# Tuning a nanobody against a Streptomyces DUF3499 protein

The starting design is a 124-residue nanobody that sits on a Streptomyces DUF3499 domain-containing protein, possibly just one domain of it.

Target: MMPPMCAVCPDTPHADKPLSRFTLVYFRATRTYDDDWVGHPENAVWFCDDHAHLAEGLTDLTAPEALARIPAR

Starting binder: QVQLVESGGGLVQAGGSLKVSCAASGRTSSIPAIAWFRQAPGKEREFVSGIYSFGITDYADSVKGRFTISRDNTKNTVSLQMDSLKPEDTAVYYCAAQKGRIVRIDDEDRYDYWGQGTQVTVSS

Structure prediction before any mutation:
Amino acid sequence: MMPPMCAVCPDTPHADKPLSRFTLVYFRATRTYDDDWVGHPENAVWFCDDHAHLAEGLTDLTAPEALARIPAR
Amino acid sequence: QVQLVESGGGLVQAGGSLKVSCAASGRTSSIPAIAWFRQAPGKEREFVSGIYSFGITDYADSVKGRFTISRDNTKNTVSLQMDSLKPEDTAVYYCAAQKGRIVRIDDEDRYDYWGQGTQVTVSS
Repeated sequence: MMPPMCAVCPDTPHADKPLSRFTLVYFRATRTYDDDWVGHPENAVWFCDDHAHLAEGLTDLTAPEALARIPAR
Repeated sequence: QVQLVESGGGLVQAGGSLKVSCAASGRTSSIPAIAWFRQAPGKEREFVSGIYSFGITDYADSVKGRFTISRDNTKNTVSLQMDSLKPEDTAVYYCAAQKGRIVRIDDEDRYDYWGQGTQVTVSS
């Protein structure tokens, strides 16, 4: 499982910024996930608290579609 | 649409251990996160521990290293094992579930479903 990393910047959890300071955003899925799925689903994307607002209003899109509309840093 | 029922609370001596469990029923498929919150008398409710549907966990600093959250893969049950208990851990423990697309594990305002709570009392 990949460690959480903000989709917009290189921020990742560490001692001064725990996982609870990151937001997980579920975009529209492109596949069905079973109840016993192991691993990170393709439609779930981490954002740090500085960038989580950029995903608001985009969750009806797939993850690639939404990320294409969000400026990179 | 989701019902949550806590069990396992009780009275325990300081230094002891206790396990609380949360059973979810109703429309339980694809719940992004389930967490435990607690509220002591005269205090605000606070995040204790949470677990994402894909197995990543998080803990409040005050319980890290002493509490372990786990989920039964085939059941809709989430448990919190509480070791090295202190009188400060005395509280009503609430199970909560988020079903939204924007998930913050420690943000109580994002949890749509809540249990009625189970009392944990740690005597000195």

All structures and binding effects here are computed, and none has been tested experimentally. Numbering runs sequentially along each chain, with no antibody scheme.

CDR3 lies along the target's strands, with binder V103 and R101 pairing backbone to backbone with target L24 and Y26. In CDR2, Y52 and F54 cover a hydrophobic patch around target L24 and W46, while I56 reaches target M1 and D58 meets target L19 and S20. CDR1 rests P32 on target Y26.

Each variant is built on, and compared with, the best design so far: the parent sequence.

## CDR2 and the hydrophobic patch

Introduced into the binder, Y52->T + F54->M gives a lower predicted affinity. Y52 packs against target L19, L24 and W46, whereas the short threonine holds no steady contact. M54 keeps target L24 and P41 but loses M1 and W46, so thinner coverage of the patch is a plausible cause.

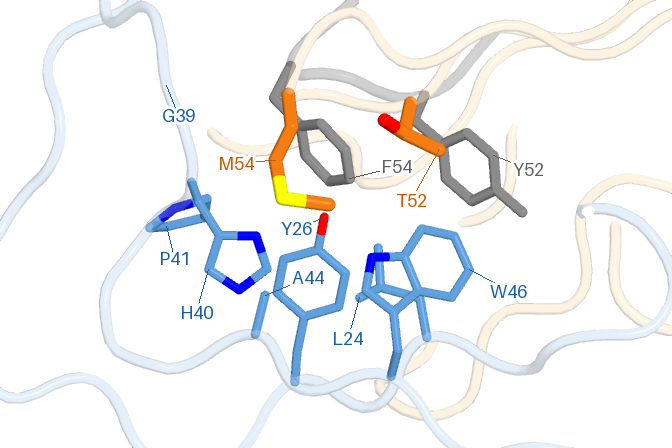
F54->M and Y52->T near target L24, P41 and W46, with old side chains gray, new ones orange and target residues blue. Each close-up shows one of several predicted models, with close polar atoms joined by dashes; the text goes by what most predictions agree on, which may be fewer bonds.

Relative to the parent sequence, P32->E + Y52->P + R101->A greatly weakens the predicted association. No reliable pose emerges. The old residues touch both target Y26 and the hydrophobic patch, so the blame cannot be placed on one change.

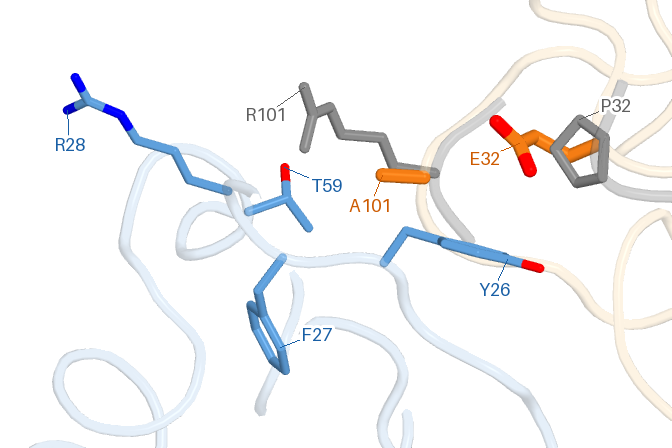
R101->A and P32->E near target Y26, F27 and T59.

With Y52->K + R104->Y, the predicted affinity falls. K52 trades hydrophobic packing for hydrogen bonds to the target backbone at S20 and F22. CDR3's R104 lies against target T23 and bonds to S20, but tyrosine turns to target E56. The pose shifts, and the new polar contacts apparently do not repay what is lost.

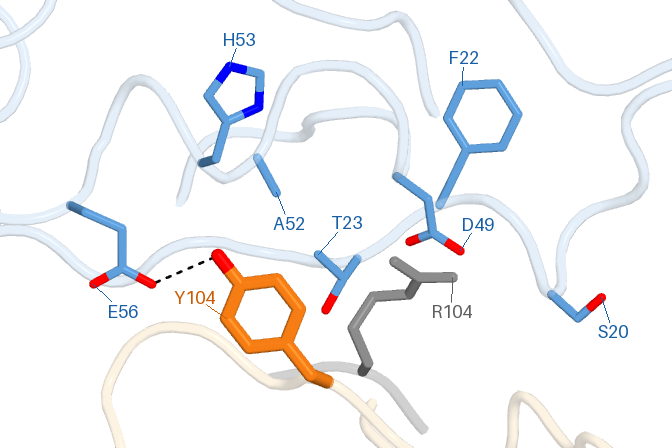
R104->Y among target S20, T23, D49 and E56.

F54->A + I56->L leaves the predicted affinity about the same. Alanine gives up nearly all the phenylalanine's packing, while L56 extends from target M1 to P4 and W46. A gain at one position may offset a loss at the other.

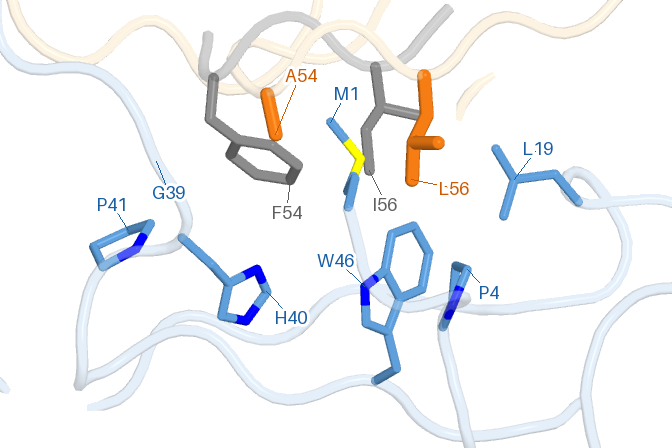
F54->A and I56->L near target M1, P4, P41 and W46.

Against the parent sequence, Y52->R + S53->I + I102->L sharply weakens the modeled association. The binder finds no dependable pose. A charge beside the hydrophobic patch could be responsible, as could losing the hydrogen bond from S53 to target Y26. CDR3's I102 only grazes the target to begin with.

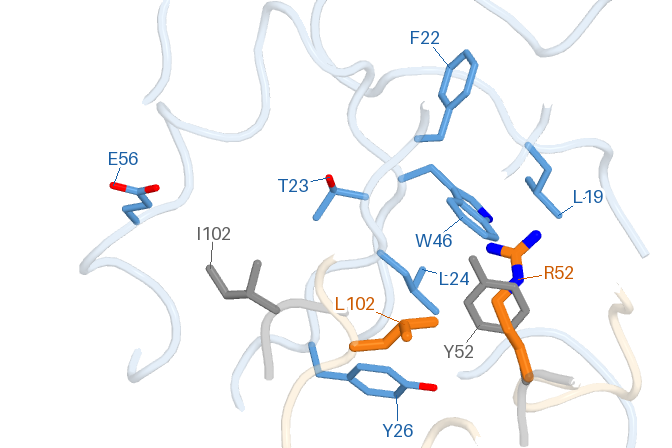
Y52->R and I102->L laid onto the parent's pose, near target T23, L24 and W46.

With I56->Y + V103->I, the predicted affinity rises, and this becomes the parent sequence. Where isoleucine reaches only target M1, Y56 also packs against P4, L19 and W46 and hydrogen-bonds to the M2 backbone. A large ring with a polar tip suits such a site. I103 keeps the valine's contacts, so Y56 is the likelier contributor, though it is not tested alone. In this model, binder R104 also forms a salt bridge with target D49.

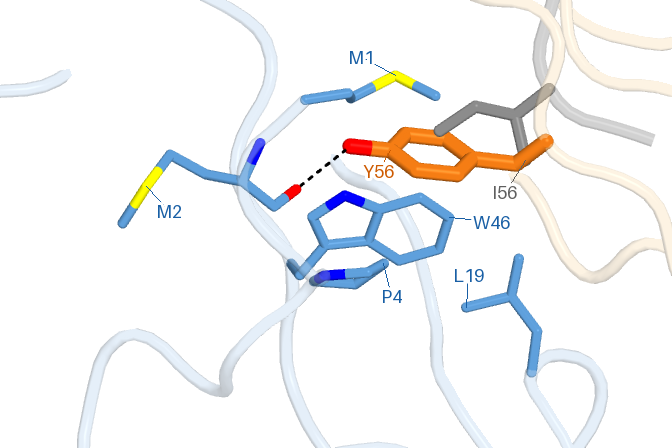
I56->Y among target M1, M2, P4, L19 and W46.

## CDR3 along the target's strands

Once introduced, Y52->F + R101->T + R104->L compromises the predicted affinity. F52 preserves the tyrosine's packing. T101 keeps the backbone pairing with target Y26 but drops the arginine's other hydrogen bonds, and L104 cannot form the salt bridge to target D49. The contacts point toward CDR3.

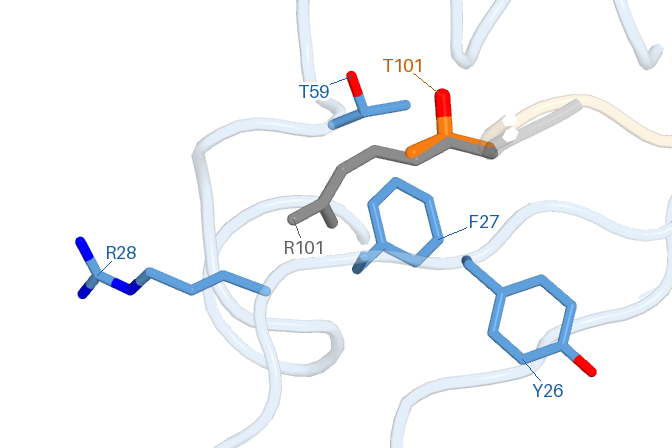
R101->T beside target Y26, F27 and T59.

Compared with the parent sequence, I102->V + R104->L weakens the predicted association. Position 102 hardly meets the target either way. L104 packs against target T23 but loses both the hydrogen bond to it and the D49 salt bridge, suggesting that polar contacts matter here.

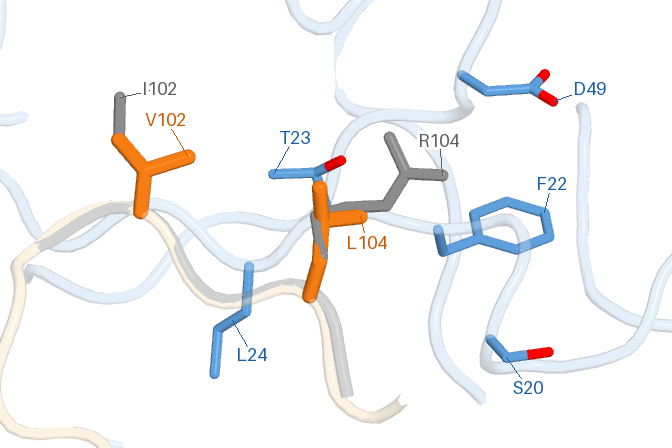
R104->L and I102->V near target T23, L24 and D49.

With D58->Y + R104->K, the expected affinity stays about where it was. Lysine retains the salt bridge to target D49, consistent with positive charge being the useful feature. Y58 exchanges the aspartate's hydrogen bonds to the target backbone for wider packing across P18, L19 and S20.

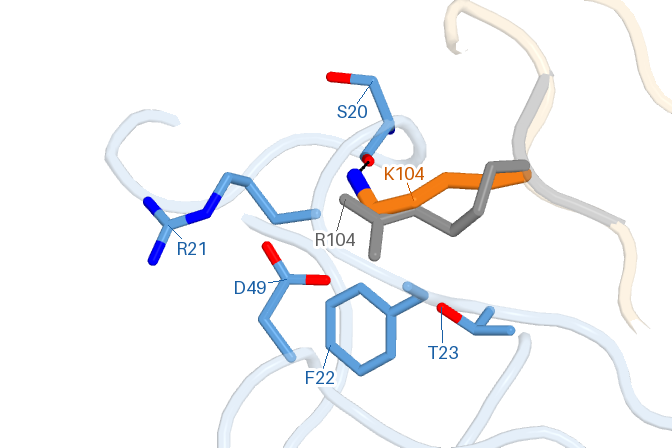
R104->K near target S20, T23 and D49.

Putting in Y52->M + R101->E reduces the predicted affinity. M52 still covers target L24 and W46 but misses L19. E101 keeps the backbone pairing, yet stops packing on target Y26 and, unlike arginine, cannot donate side-chain hydrogen bonds to backbone carbonyls. Either change could contribute.

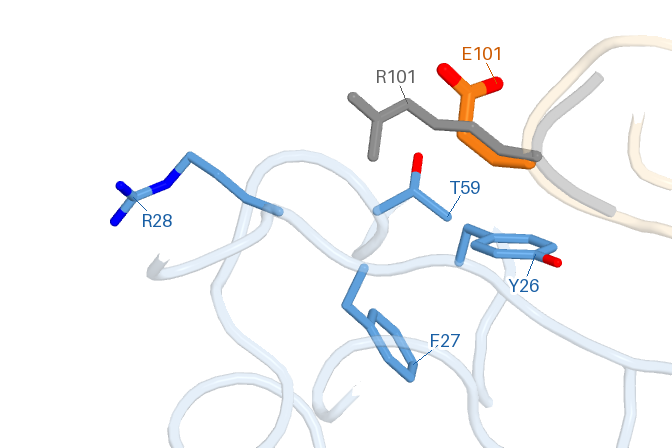
R101->E beside target Y26, F27 and T59.

Relative to the parent sequence, S53->R + F54->W + R101->P scarcely alters the predicted association. R53 reaches the backbone of target D35, and W54 adds target G39. P101 keeps the backbone pairing and the packing on target Y26 and T59. The arginine's extra hydrogen bonds are thus dispensable in this combination, perhaps because CDR2 compensates.

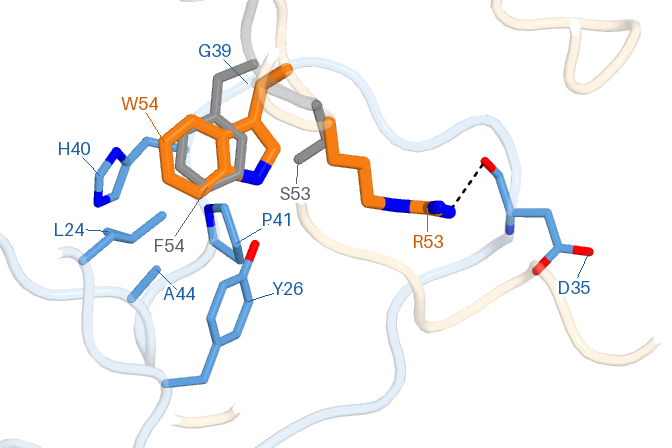
F54->W and S53->R near target D35, G39, H40 and P41.

## The target's N-terminus and the interface rim

With Y56->R + D106->N, the computed affinity drops. CDR3 position 106 packs against target S20 either way. R56 keeps target P4 and L19 but loses M1, W46 and the hydrogen bond to M2, which suggests that a flexible, charged chain fills this site less well than a ring.

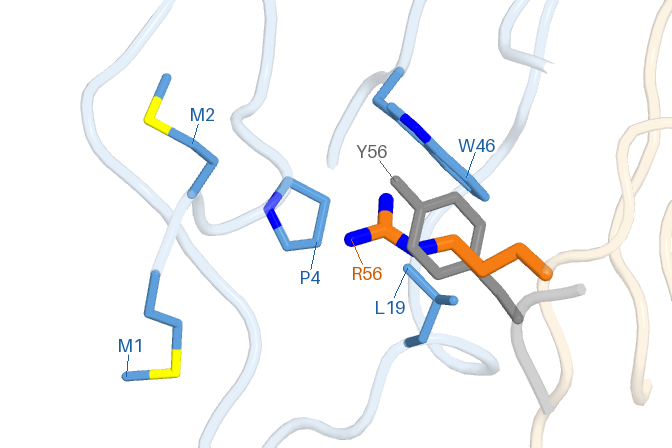
Y56->R among target M1, M2, P4, L19 and W46.

Introducing P32->S + I103->L severely compromises the predicted affinity. S32 only brushes target Y26, while L103 keeps the isoleucine's contacts. Binder R104 also moves close to the like-charged target R21. These differences do not readily explain so large a loss, though proline's rigidity and isoleucine's preference for strands may help shape the loops.

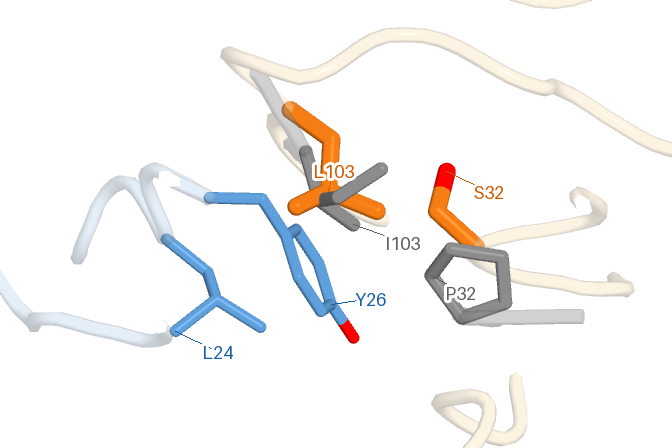
I103->L and P32->S beside target L24 and Y26.

Against the parent sequence, S29->V + D58->Y strengthens the predicted association, and both changes carry forward. V29 in CDR1 skims target D35 just as serine does, but neighboring binder R27 now packs against it. Y58 packs on target P18 and S20 and hydrogen-bonds to S20. Since Y58 brought no net gain alongside K104, the benefit may depend on V29 or on keeping R104.

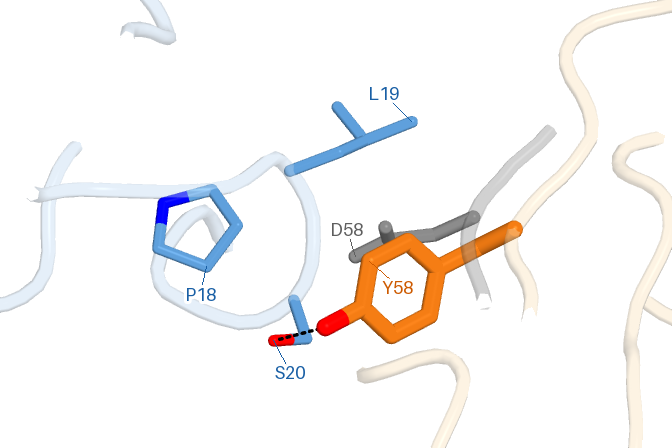
D58->Y beside target P18, L19 and S20.

With R27->K + R104->Y, the predicted affinity falls steeply. K27 has no lasting contact with target D35, and Y104 keeps its packing on target T23 but loses the D49 salt bridge. Binder Y52 and F54 also shed some hydrophobic contacts, so the disturbance seems to spread into CDR2.

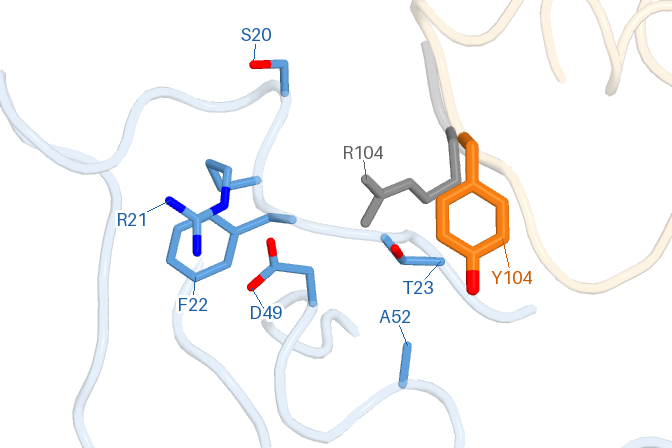
R104->Y near target S20, T23 and D49.

## Where CDR2 and CDR3 meet the target

Brought into the binder, Y52->T + R104->M gives a far lower predicted affinity. No convincing pose remains. The pair removes both the ring on the hydrophobic patch and the charge facing target D49, possibly more than the interface can absorb.

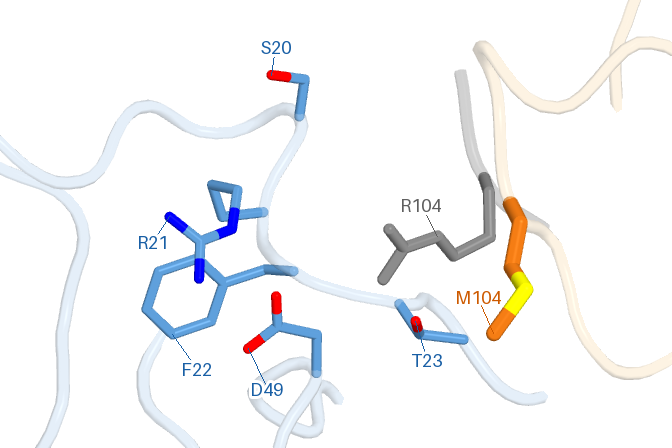
R104->M near target S20, T23 and D49.

Relative to the parent sequence, Y56->P + R101->Q weakens the modeled association. Glutamine retains most of the arginine's contacts, including hydrogen bonds to target Y26 and T59. Proline gives up the tyrosine's whole site apart from a glancing contact with target L19, making it the stronger suspect.

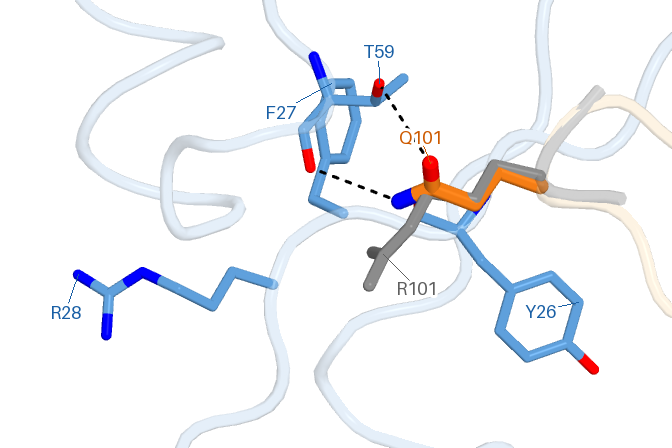
R101->Q beside target Y26, F27 and T59.

With Y52->H + F54->L + Y58->S, the predicted affinity rises, giving a new parent sequence. All the new side chains are smaller. H52 holds target L24 and W46, L54 holds L24 and P41, and S58 merely grazes L19 and S20. Binder P32 leaves target Y26, while I102 gains packing on target E56 and T59. A slimmer CDR2 may let CDR3 settle closer, but no single change can be credited.

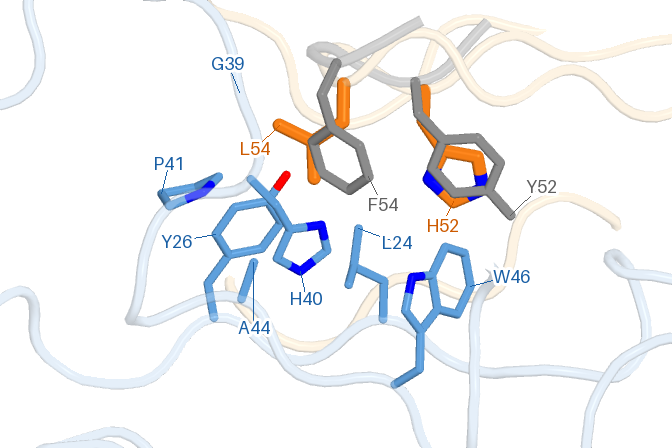
F54->L and Y52->H near target L24, P41 and W46.

Introduced together, L54->M + S58->Y greatly lowers the predicted affinity. M54 adds target H40, Y58 packs on target L19 and S20, and binder P32 returns to target Y26. Contacts increase, so they do not explain the loss. The value of Y58 may depend on the rest of CDR2.

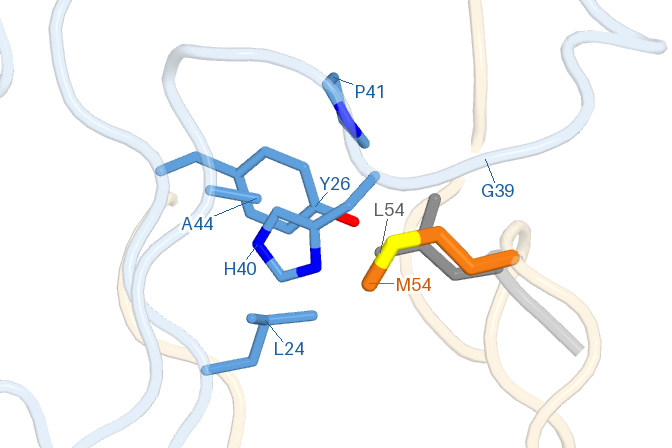
L54->M near target L24, H40 and P41.

## The resulting interface

The best design carries S29->V + Y52->H + F54->L + I56->Y + D58->S + V103->I. Its interface is confidently modeled, and it is predicted to bind far better than the start.

Final binder: QVQLVESGGGLVQAGGSLKVSCAASGRTVSIPAIAWFRQAPGKEREFVSGIHSLGYTSYADSVKGRFTISRDNTKNTVSLQMDSLKPEDTAVYYCAAQKGRIIRIDDEDRYDYWGQGTQVTVSS

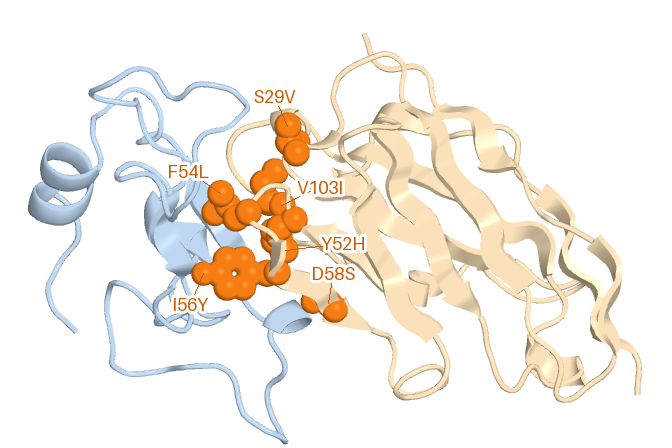
The final complex, with the target pale blue, the binder pale orange and side chains that differ from the start as orange spheres.

The predictions favor a CDR3 that pairs its backbone with target L24 and Y26 through positions 103 and 101. Position 103 does well with a beta-branched hydrophobic residue. Arginine is the best-supported choice at 101, although proline is tolerated in one combination. At 104 they favor a positive charge facing target D49, even with target R21 nearby: every variant with an uncharged residue there fares worse, though always alongside other changes.

In CDR2, they favor tyrosine at 56, spanning the target's N-terminus, L19 and W46, and a tyrosine or histidine ring at 52, over target L24 and W46. Position 54 accepts several hydrophobic sizes, with leucine in the best design, and serine suits 58 in that setting. In CDR1, the final model has R27 and S30 making polar contacts with target D35.

The changes to approach warily are short or charged residues at 52, arginine or proline at 56, P32->S paired with I103->L, and bulk added to CDR2 simply to make more contacts.